# Designing a nanobody against a CoA-binding protein

The target was a CoA-binding protein from Actinomycetes, or possibly one domain of it: MIFSDPASVAVVGASDDPAKWGHWLARGALTGRDRRAVHLVNRGGGSVLSHPTVRSLSELAEAPELVVLAVPAAHVPAVVDEALAVGVRGFVGIPSGIDDRVIGRIREAGARLLGPNCLGVFDAATS

The starting nanobody, numbered sequentially along its chain, was: QVQLVESGGGLVQAGGSLRLSCAASGRTSSIFIAGWFRQAPGKEREFVAVVIWRSGGTDYAHSVKGRFTISRDNAKNTVYLQMNSLKPEDTAVYYCAVPSADGSDANGGYWGQGTQVTVSS

Predicted starting complex, target first:
């Protein structure tokens, strides 16, 4: 599995609000939708950037290879637990404020957290 | 853990140009997107432009598209806003910002102090 060129990506916290992370992360992911499956996750439902959303990762037919965490740090533990339960192996987050116990759970599950040091993920997603 | 310092604001006549700079320091390896926002007196803060740090991809508010250009210099950890054909309605305090995980909504992230741009008619 190559996280720089995943077969599928889910952006959790996708948003139409340009003042939010989820907007620009979703926009970046969608530039690669001809090369990979792109899923947008928004608890409120509806669409983001005119693209359908699901309300949770558990609604997806298959686990995405990469989950992008575009939610406040307080929400990250629940999203990570849900993602691991459906078989996600790769995460991208901006880890300031992410609980070390959550990072530990990712590693114990054999998954990888691509923190701030993996800033090229979106460049690869635009390929 | 990211500090942002804007500069380059000032007073300019309508039709003129200004270039804003935003120098980032601290944990700059966490920056993956940067943006410019502005707030005029008595109005809500509004989006102006963003750049994706690695790819250089950009987007703009409708009101500035074609007149403003956002860019970045990854080696200097600096974001720029070139503002051309300035209009009095561009008068505002301009802020540089990057999102953070602790504040992923519009109320969070790392923000600079702001730089005043005043466009006289």
């Amino acid at each position: 599995m190559i996280f720089s060129d995943p077969a599928s990506v889910a952006v959790v916290g996708a948003s139409d609000d340009p003042a939010k992370w989820g907007h620009w992360l979703a926009r970046g992911a969608l530039t690669g939708r001809d090369r990979r499956a792109v899923h947008l996750v928004n608890r409120g439902g509806g669409s983001v950037l005119s693209h359908p959303t699901v309300r949770s990762l558990s609604e997806l037919a298959e686990a995405p290879e990469l989950v992008v965490l575009a939610v406040p740090a307080a929400h990250v533990p629940a999203v990570v637990d849900e993602a691991l339960a459906v078989g996600v192996r790769g995460f991208v987050g901006i880890p300031s404020g992410i609980d070390d116990r959550v990072i530990g759970r990712i590693r114990e599950a054999g998954a990888r957290l691509l923190g701030p040091n993996c800033l090229g993920v979106f460049d690869a997603a635009t390929s | 853990q990211v500090q942002l310092v804007e500069s380059g604001g000032g007073l300019v006549q309508a039709g003129g140009s200004l270039r804003l700079s935003c120098a980032a320091s601290g944990r700059t390896s966490s920056i993956f997107i940067a943006g410019w926002f502005r707030q005029a007196p008595g109005k809500e803060r509004e989006f102006v432009a963003v750049v994706i740090w690695r790819s250089g991809g950009t987007d703009y508010a409708h009101s500035v598209k074609g007149r403003f250009t956002i860019s970045r210099d990854n080696a200097k950890n600096t974001v720029y806003l070139q503002m051309n054909s300035l209009k009095p309605e561009d008068t505002a305090v301009y802020y540089c910002a990057v999102p953070s995980a602790d504040g992923s909504d519009a109320n969070g992230g790392y923000w600079g102090q702001g730089t005043q741009v005043t466009v006289s008619s």

All structures and effects on binding described here were computed, not measured in an experiment.

## The three CDR loops

The first variant combined I31->Y in CDR1, R54->G in CDR2 and S104->Y in CDR3. It showed essentially no change in predicted affinity compared with the baseline, the best design so far, which at this point was the starting nanobody. Neither molecule could be placed reliably on the target, so the comparison said little about these positions. The baseline was kept.

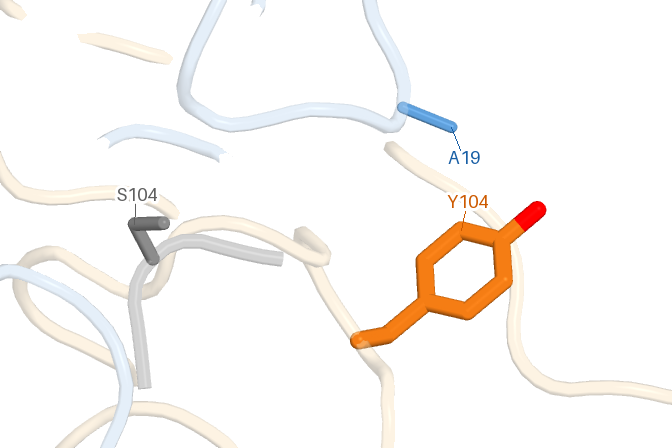
The S104->Y substitution near target A19, with the old binder laid onto the new pose; in the close-ups, the old side chain is gray, the new one orange and the target's residues blue. Only one of the repeated predictions is pictured each time, with dashes for its possible hydrogen bonds; the text goes by what most predictions agree on, which may be fewer bonds.

Given D59->N in CDR2 and S104->K in CDR3, the model expected binding to be about the same. The pair removed a negative charge and added a positive one, but the binder still had no well-defined position on the target. Neither substitution was retained.

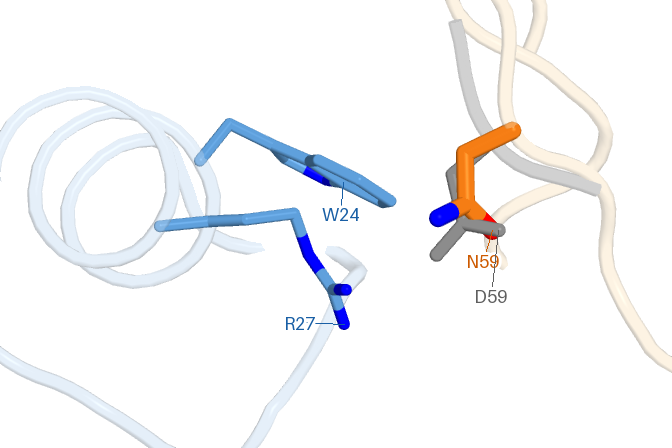
The D59->N substitution, with target W24 and R27.

Together, F32->W in CDR1, I52->F in CDR2 and G108->Y in CDR3 likely favored complex formation. A credible pose now emerged, in which W32 lay against target L25 and L119, F52 rested on target D123, and Y108 made a backbone hydrogen bond to target W21. Larger aromatic side chains offer more surface to bury, which may have helped the binder settle, although no single substitution could be credited. This variant became the baseline.

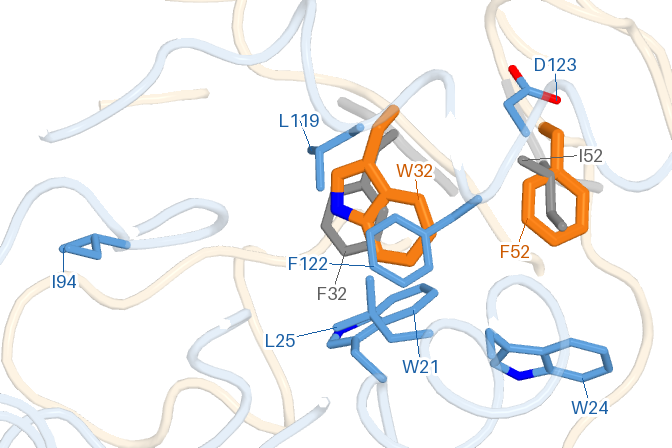
The F32->W and I52->F substitutions, with target residues including W21, W24, L25, L119 and D123.

## CDR3 and its neighbors

In comparison to the baseline, the binder carrying A106->N and G109->D, both in CDR3, showed a loss of predicted affinity. A106 had only grazed target W21, V71, P72 and P95, and G109 had brushed the same tryptophan. The variant had no reliable pose. Larger polar groups may have been hard to accommodate beside these mostly nonpolar residues, or the loop may have needed the flexibility of glycine. The two effects could not be separated, and both substitutions were dropped.

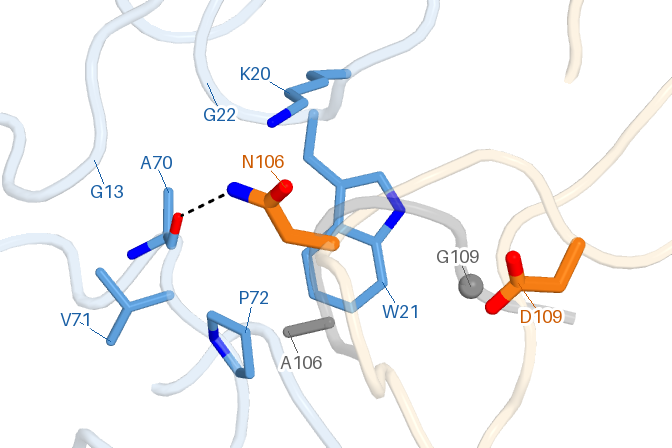
The A106->N and G109->D substitutions, with target residues including K20, W21, V71 and P72.

With N107->M in CDR3, the model expected improved binding. The asparagine had packed against target K20 alone, whereas methionine also reached target W21 and W24 and formed a main-chain hydrogen bond with the backbone of target A19. Its long, flexible, nonpolar side chain plausibly suited the tryptophan rings and the aliphatic part of the lysine.

The pose also shifted. Binder W32 came to lie against target W21, while binder D102 and G103 formed backbone-to-backbone hydrogen bonds with target S96 and A73, respectively. In exchange, binder I33, F37 and S55 lost their respective packing against target W21, A19 and D123. The predicted gain may therefore have reflected a better seating of the whole loop. M107 was carried forward.

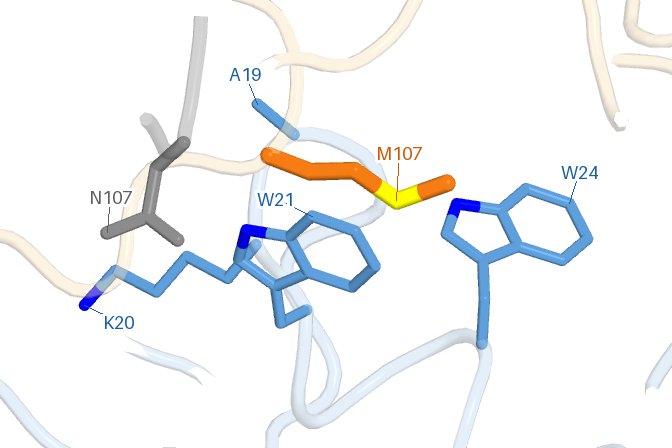
The N107->M substitution, with target A19, K20, W21 and W24 and the old binder laid onto the new pose.

The CDR3 substitution D102->L likely disfavored complex formation by a wide margin. The aspartate had been hydrogen-bonded to target S96 through backbone atoms, and with leucine no dependable pose remained. Leucine has the same backbone groups, so the contacts alone did not explain the result. A bulky hydrophobic side chain may have disturbed the local shape of the loop. D102 was kept.

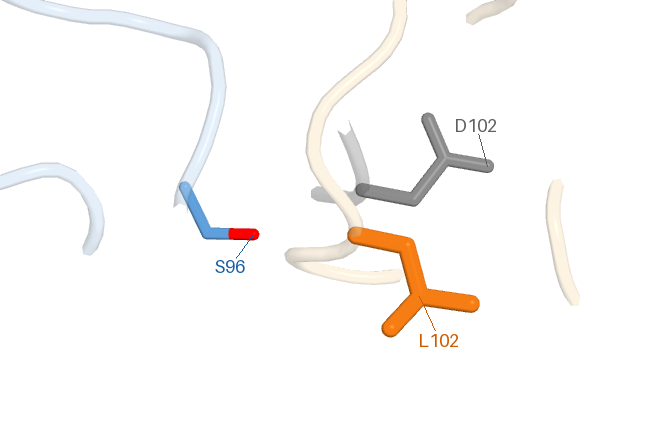
The D102->L substitution, with target S96.

The binder carrying S55->T in CDR2 showed little change in predicted affinity relative to the baseline. Serine had hydrogen-bonded to target D123, while threonine, despite also having a hydroxyl group, made no consistent contact with the target. The serine's bonds apparently contributed little, as can happen when water is an equally good partner. The baseline was unchanged.

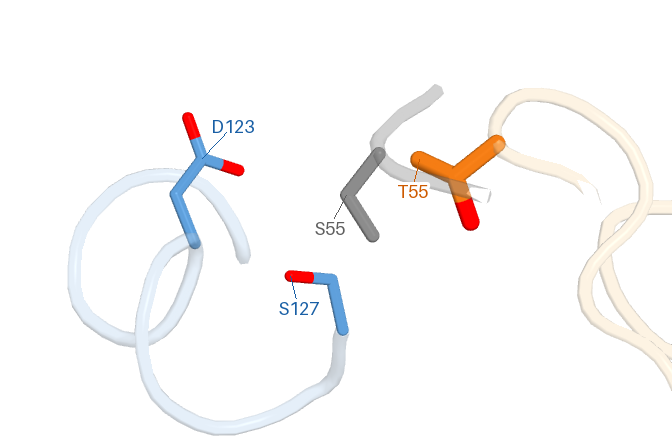
The S55->T substitution, with target D123 and S127.

Given D105->E in CDR3, the model expected greatly diminished binding. The aspartate had packed against the target loop residues K20, V71 and P72, formed a salt bridge with that lysine, and shared a backbone hydrogen bond with target W21. Glutamate kept the charge but added a methylene group, and the binder could no longer be placed with confidence. The site therefore seemed to require a particular side-chain length, which made even this conservative substitution costly. It was discarded.

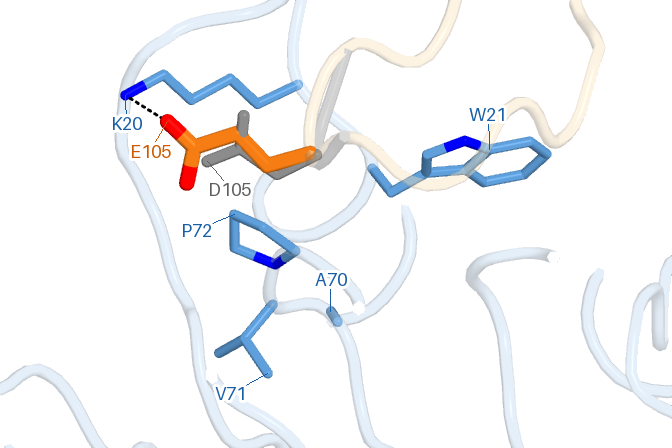
The D105->E substitution, with target K20, W21, A70, V71 and P72.

## The aromatic residues and the middle of CDR3

The substitution W32->F, which restored the original CDR1 residue, likely favored complex formation. In the baseline, the tryptophan packed only against target W21. Phenylalanine kept that contact and also met target L119, suggesting that the smaller ring fitted better between the two. Tryptophan had thus arrived in a favorable group of substitutions without being the preferred residue in the present pose. The new baseline carried F32.

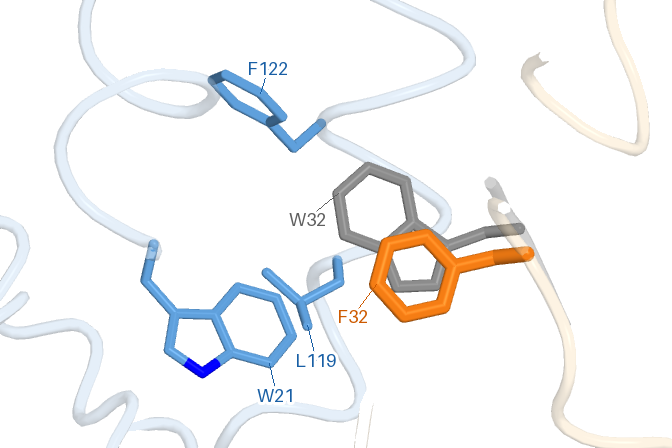
The W32->F substitution, with target W21, L119 and F122.

In comparison to that baseline, the binder carrying D105->Y in CDR3 showed a large loss of predicted affinity. Tyrosine still packed against target K20, V71 and P72, but lacked the salt bridge and the backbone bond to target W21. The pose shifted, separating binder Y108 from target A19 and breaking the backbone bond between binder G103 and target A73. Taken with the glutamate result, this suggested that the site needed a side chain that was both short and acidic. D105 stayed.

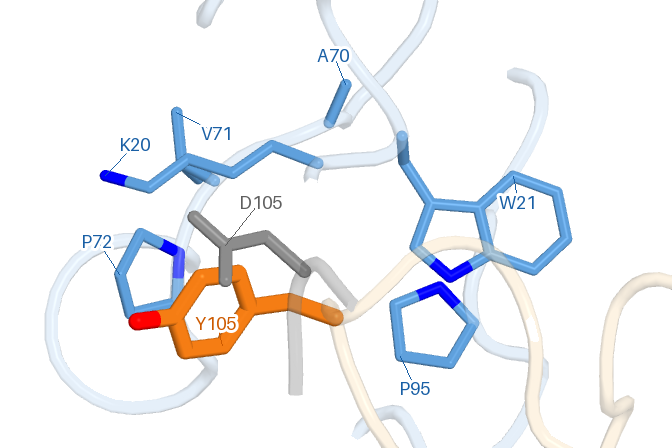
The D105->Y substitution, with target residues including K20, W21, V71 and P72.

With F32->A in CDR1, F52->Y in CDR2 and S104->A in CDR3, the model expected much weaker binding. F32 had packed against target W21 and L119, F52 had lain on target W24, and S104 had only skimmed target P72 and P95. The variant had no reliable pose. Removing the ring at position 32 was a plausible cause, but the hydroxyl added at 52 or the one removed at 104 could also have mattered. None of the three was adopted.

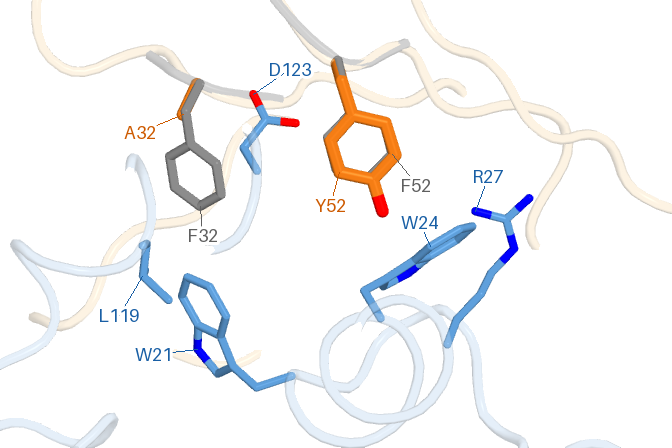
The F52->Y and F32->A substitutions, with target residues including W21, W24 and L119 and the variant laid onto the earlier design's pose.

The CDR3 substitution M107->I likely disfavored complex formation strongly. Methionine had lain against target K20, W21 and W24 and bonded to the backbone of target A19, whereas isoleucine made only glancing contact with A19 and W21. As the pose shifted, binder D102 and G103 lost their hydrogen bonds to target S96 and A73. Binder F32 and I33 gained packing against target L25 and W21, and binder S55 gained a hydrogen bond to target D123, but these did not compensate. Hydrophobicity alone was apparently insufficient: both the β-branched isoleucine and the polar asparagine lacked methionine's reach. M107 was retained.

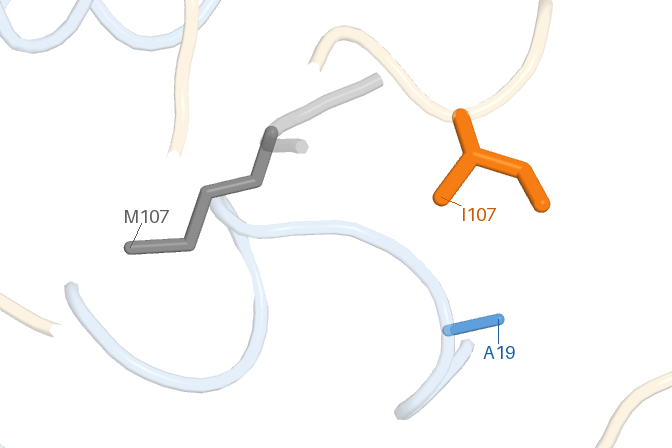
The M107->I substitution, with target A19 and the old binder laid onto the new pose.

## The CDR3 backbone and the surrounding side chains

The binder carrying I33->V in CDR1 and G103->S in CDR3 showed a gain in predicted affinity over the baseline. Neither residue at position 33 made lasting contact with the target, and S103 formed the same backbone hydrogen bonds to target A73 and S96 as glycine had. The contacts therefore left the gain unexplained. Serine might have stiffened the loop, or valine might have packed better within the binder. Both entered the baseline.

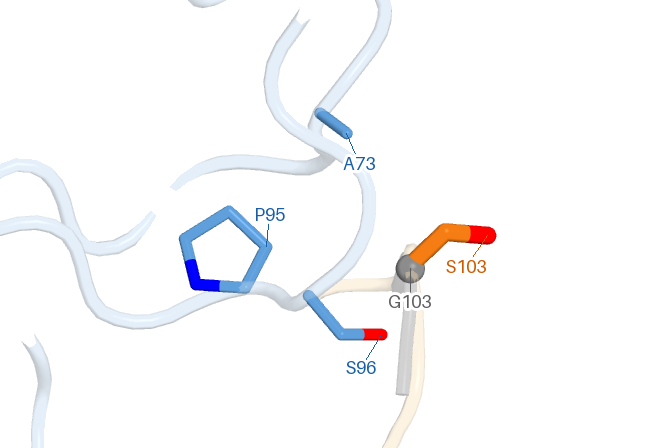
The G103->S substitution, with target A73, P95 and S96.

Given D105->Y on this updated baseline, the model again expected greatly diminished binding. The tyrosine lay against target A70, V71 and P72, without the aspartate's salt bridge to target K20 or its backbone bond to target W21. Binder M107 gained packing against target A19, but binder D102 lost its bonds to target S96, and binder S103 lost its bond to target A73. In both backgrounds, then, the large ring appeared to disturb neighboring parts of CDR3. The substitution was rejected.

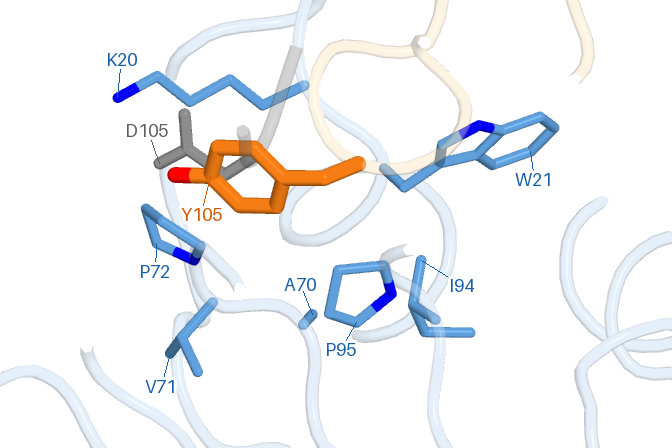
The D105->Y substitution, with target residues including K20, W21, A70, V71 and P72.

The CDR3 substitution D102->G likely left complex formation largely unaffected. Glycine preserved the backbone hydrogen bonds to target S96, indicating that the carboxylate was dispensable. The earlier result with leucine was therefore more plausibly due to the added hydrophobic bulk than to the missing charge. With no clear advantage from glycine, D102 remained.

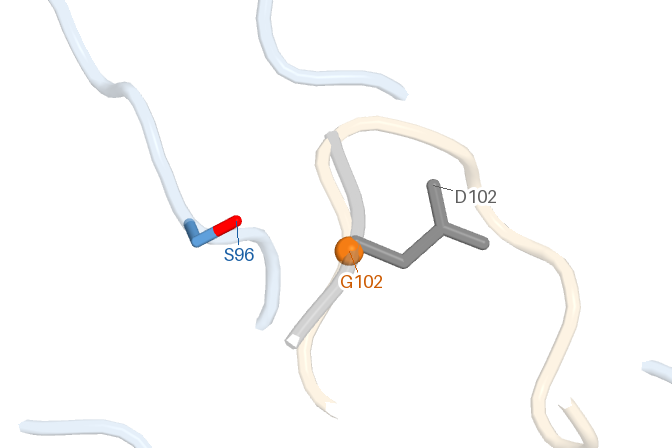
The D102->G substitution, with target S96.

In comparison to the baseline, the binder carrying A101->I and A106->Q, both in CDR3, showed a gain in predicted affinity. A101 had scarcely reached target S96, whereas I101 packed against target W21, S96 and P116, as though filling an empty space. Q106 kept the backbone hydrogen bond to target W21 that alanine had made in the baseline. The new packing pointed toward isoleucine, although the substitutions were not tested separately. Glutamine's presence also showed that position 106 could accept a polar residue. Both were carried forward.

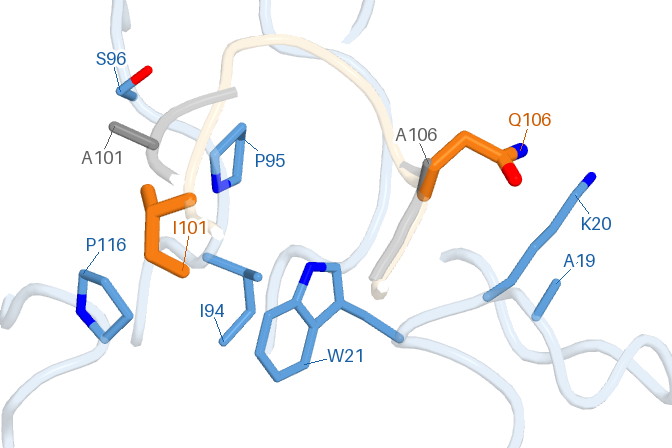
The A101->I and A106->Q substitutions, with target residues including W21, S96 and P116.

With F52->V in CDR2, the model expected much weaker binding. Phenylalanine had spanned the target helix residues W24 and T126, while valine reached only W24. Binder F47 and D59 also lost their packing against that tryptophan, and binder I101 lost its packing against target S96. The phenyl ring seemed to support a wider patch than a small branched side chain could maintain. F52 was kept.

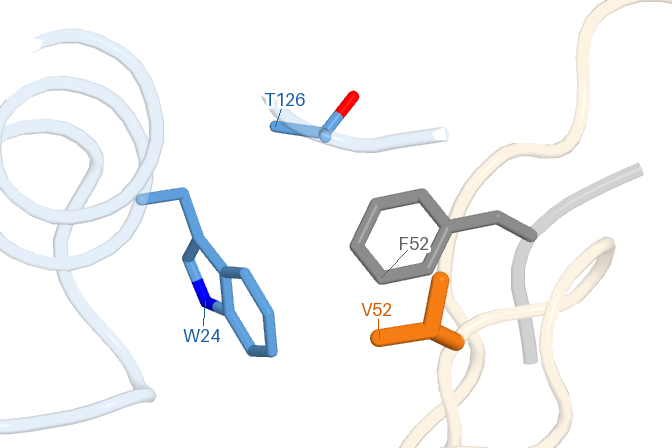
The F52->V substitution, with target W24 and T126.

## The assembled interface

The best design overall carried I33->V, I52->F, A101->I, G103->S, A106->Q, N107->M and G108->Y. It had a confidently modelled interface and was predicted to bind far better than the starting nanobody.

Its sequence was: QVQLVESGGGLVQAGGSLRLSCAASGRTSSIFVAGWFRQAPGKEREFVAVVFWRSGGTDYAHSVKGRFTISRDNAKNTVYLQMNSLKPEDTAVYYCAVPSIDSSDQMYGYWGQGTQVTVSS

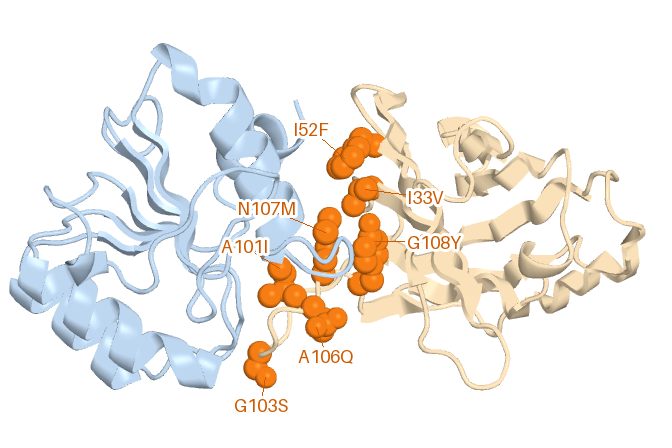
The whole final complex, with the target in pale blue, the binder in pale orange and the side chains that differ from the start as orange spheres.

The predictions favored nonpolar cover for two helical tryptophans of the target. Target W21 was met by binder F32, P99 and I101, and target W24 by binder F47, V50, F52 and D59, with binder M107 bridging both. Shape mattered: phenylalanine was preferred to tryptophan at 32 and to valine at 52, and flexible methionine to asparagine or isoleucine at 107. The larger hydrophobic residue at 101 was favored as part of a pair.

The predictions also favored a CDR3 backbone held against the target, with binder positions 102, 103, 105 and 107 bonded to the main chain of target S96, A73, W21 and A19, respectively. Position 105 called for aspartate, paired with target K20, while 102 accepted aspartate or glycine. Binder F37 and Y108 packed against target A19, and binder R54 and D59 formed salt bridges with target D123 and R27, although these contributions were never isolated.

The substitutions to avoid, according to the model, were a longer or aromatic side chain at 105, leucine at 102, isoleucine at 107 and valine at 52. Each brought a large predicted loss and disturbed the interface well beyond the substituted residue.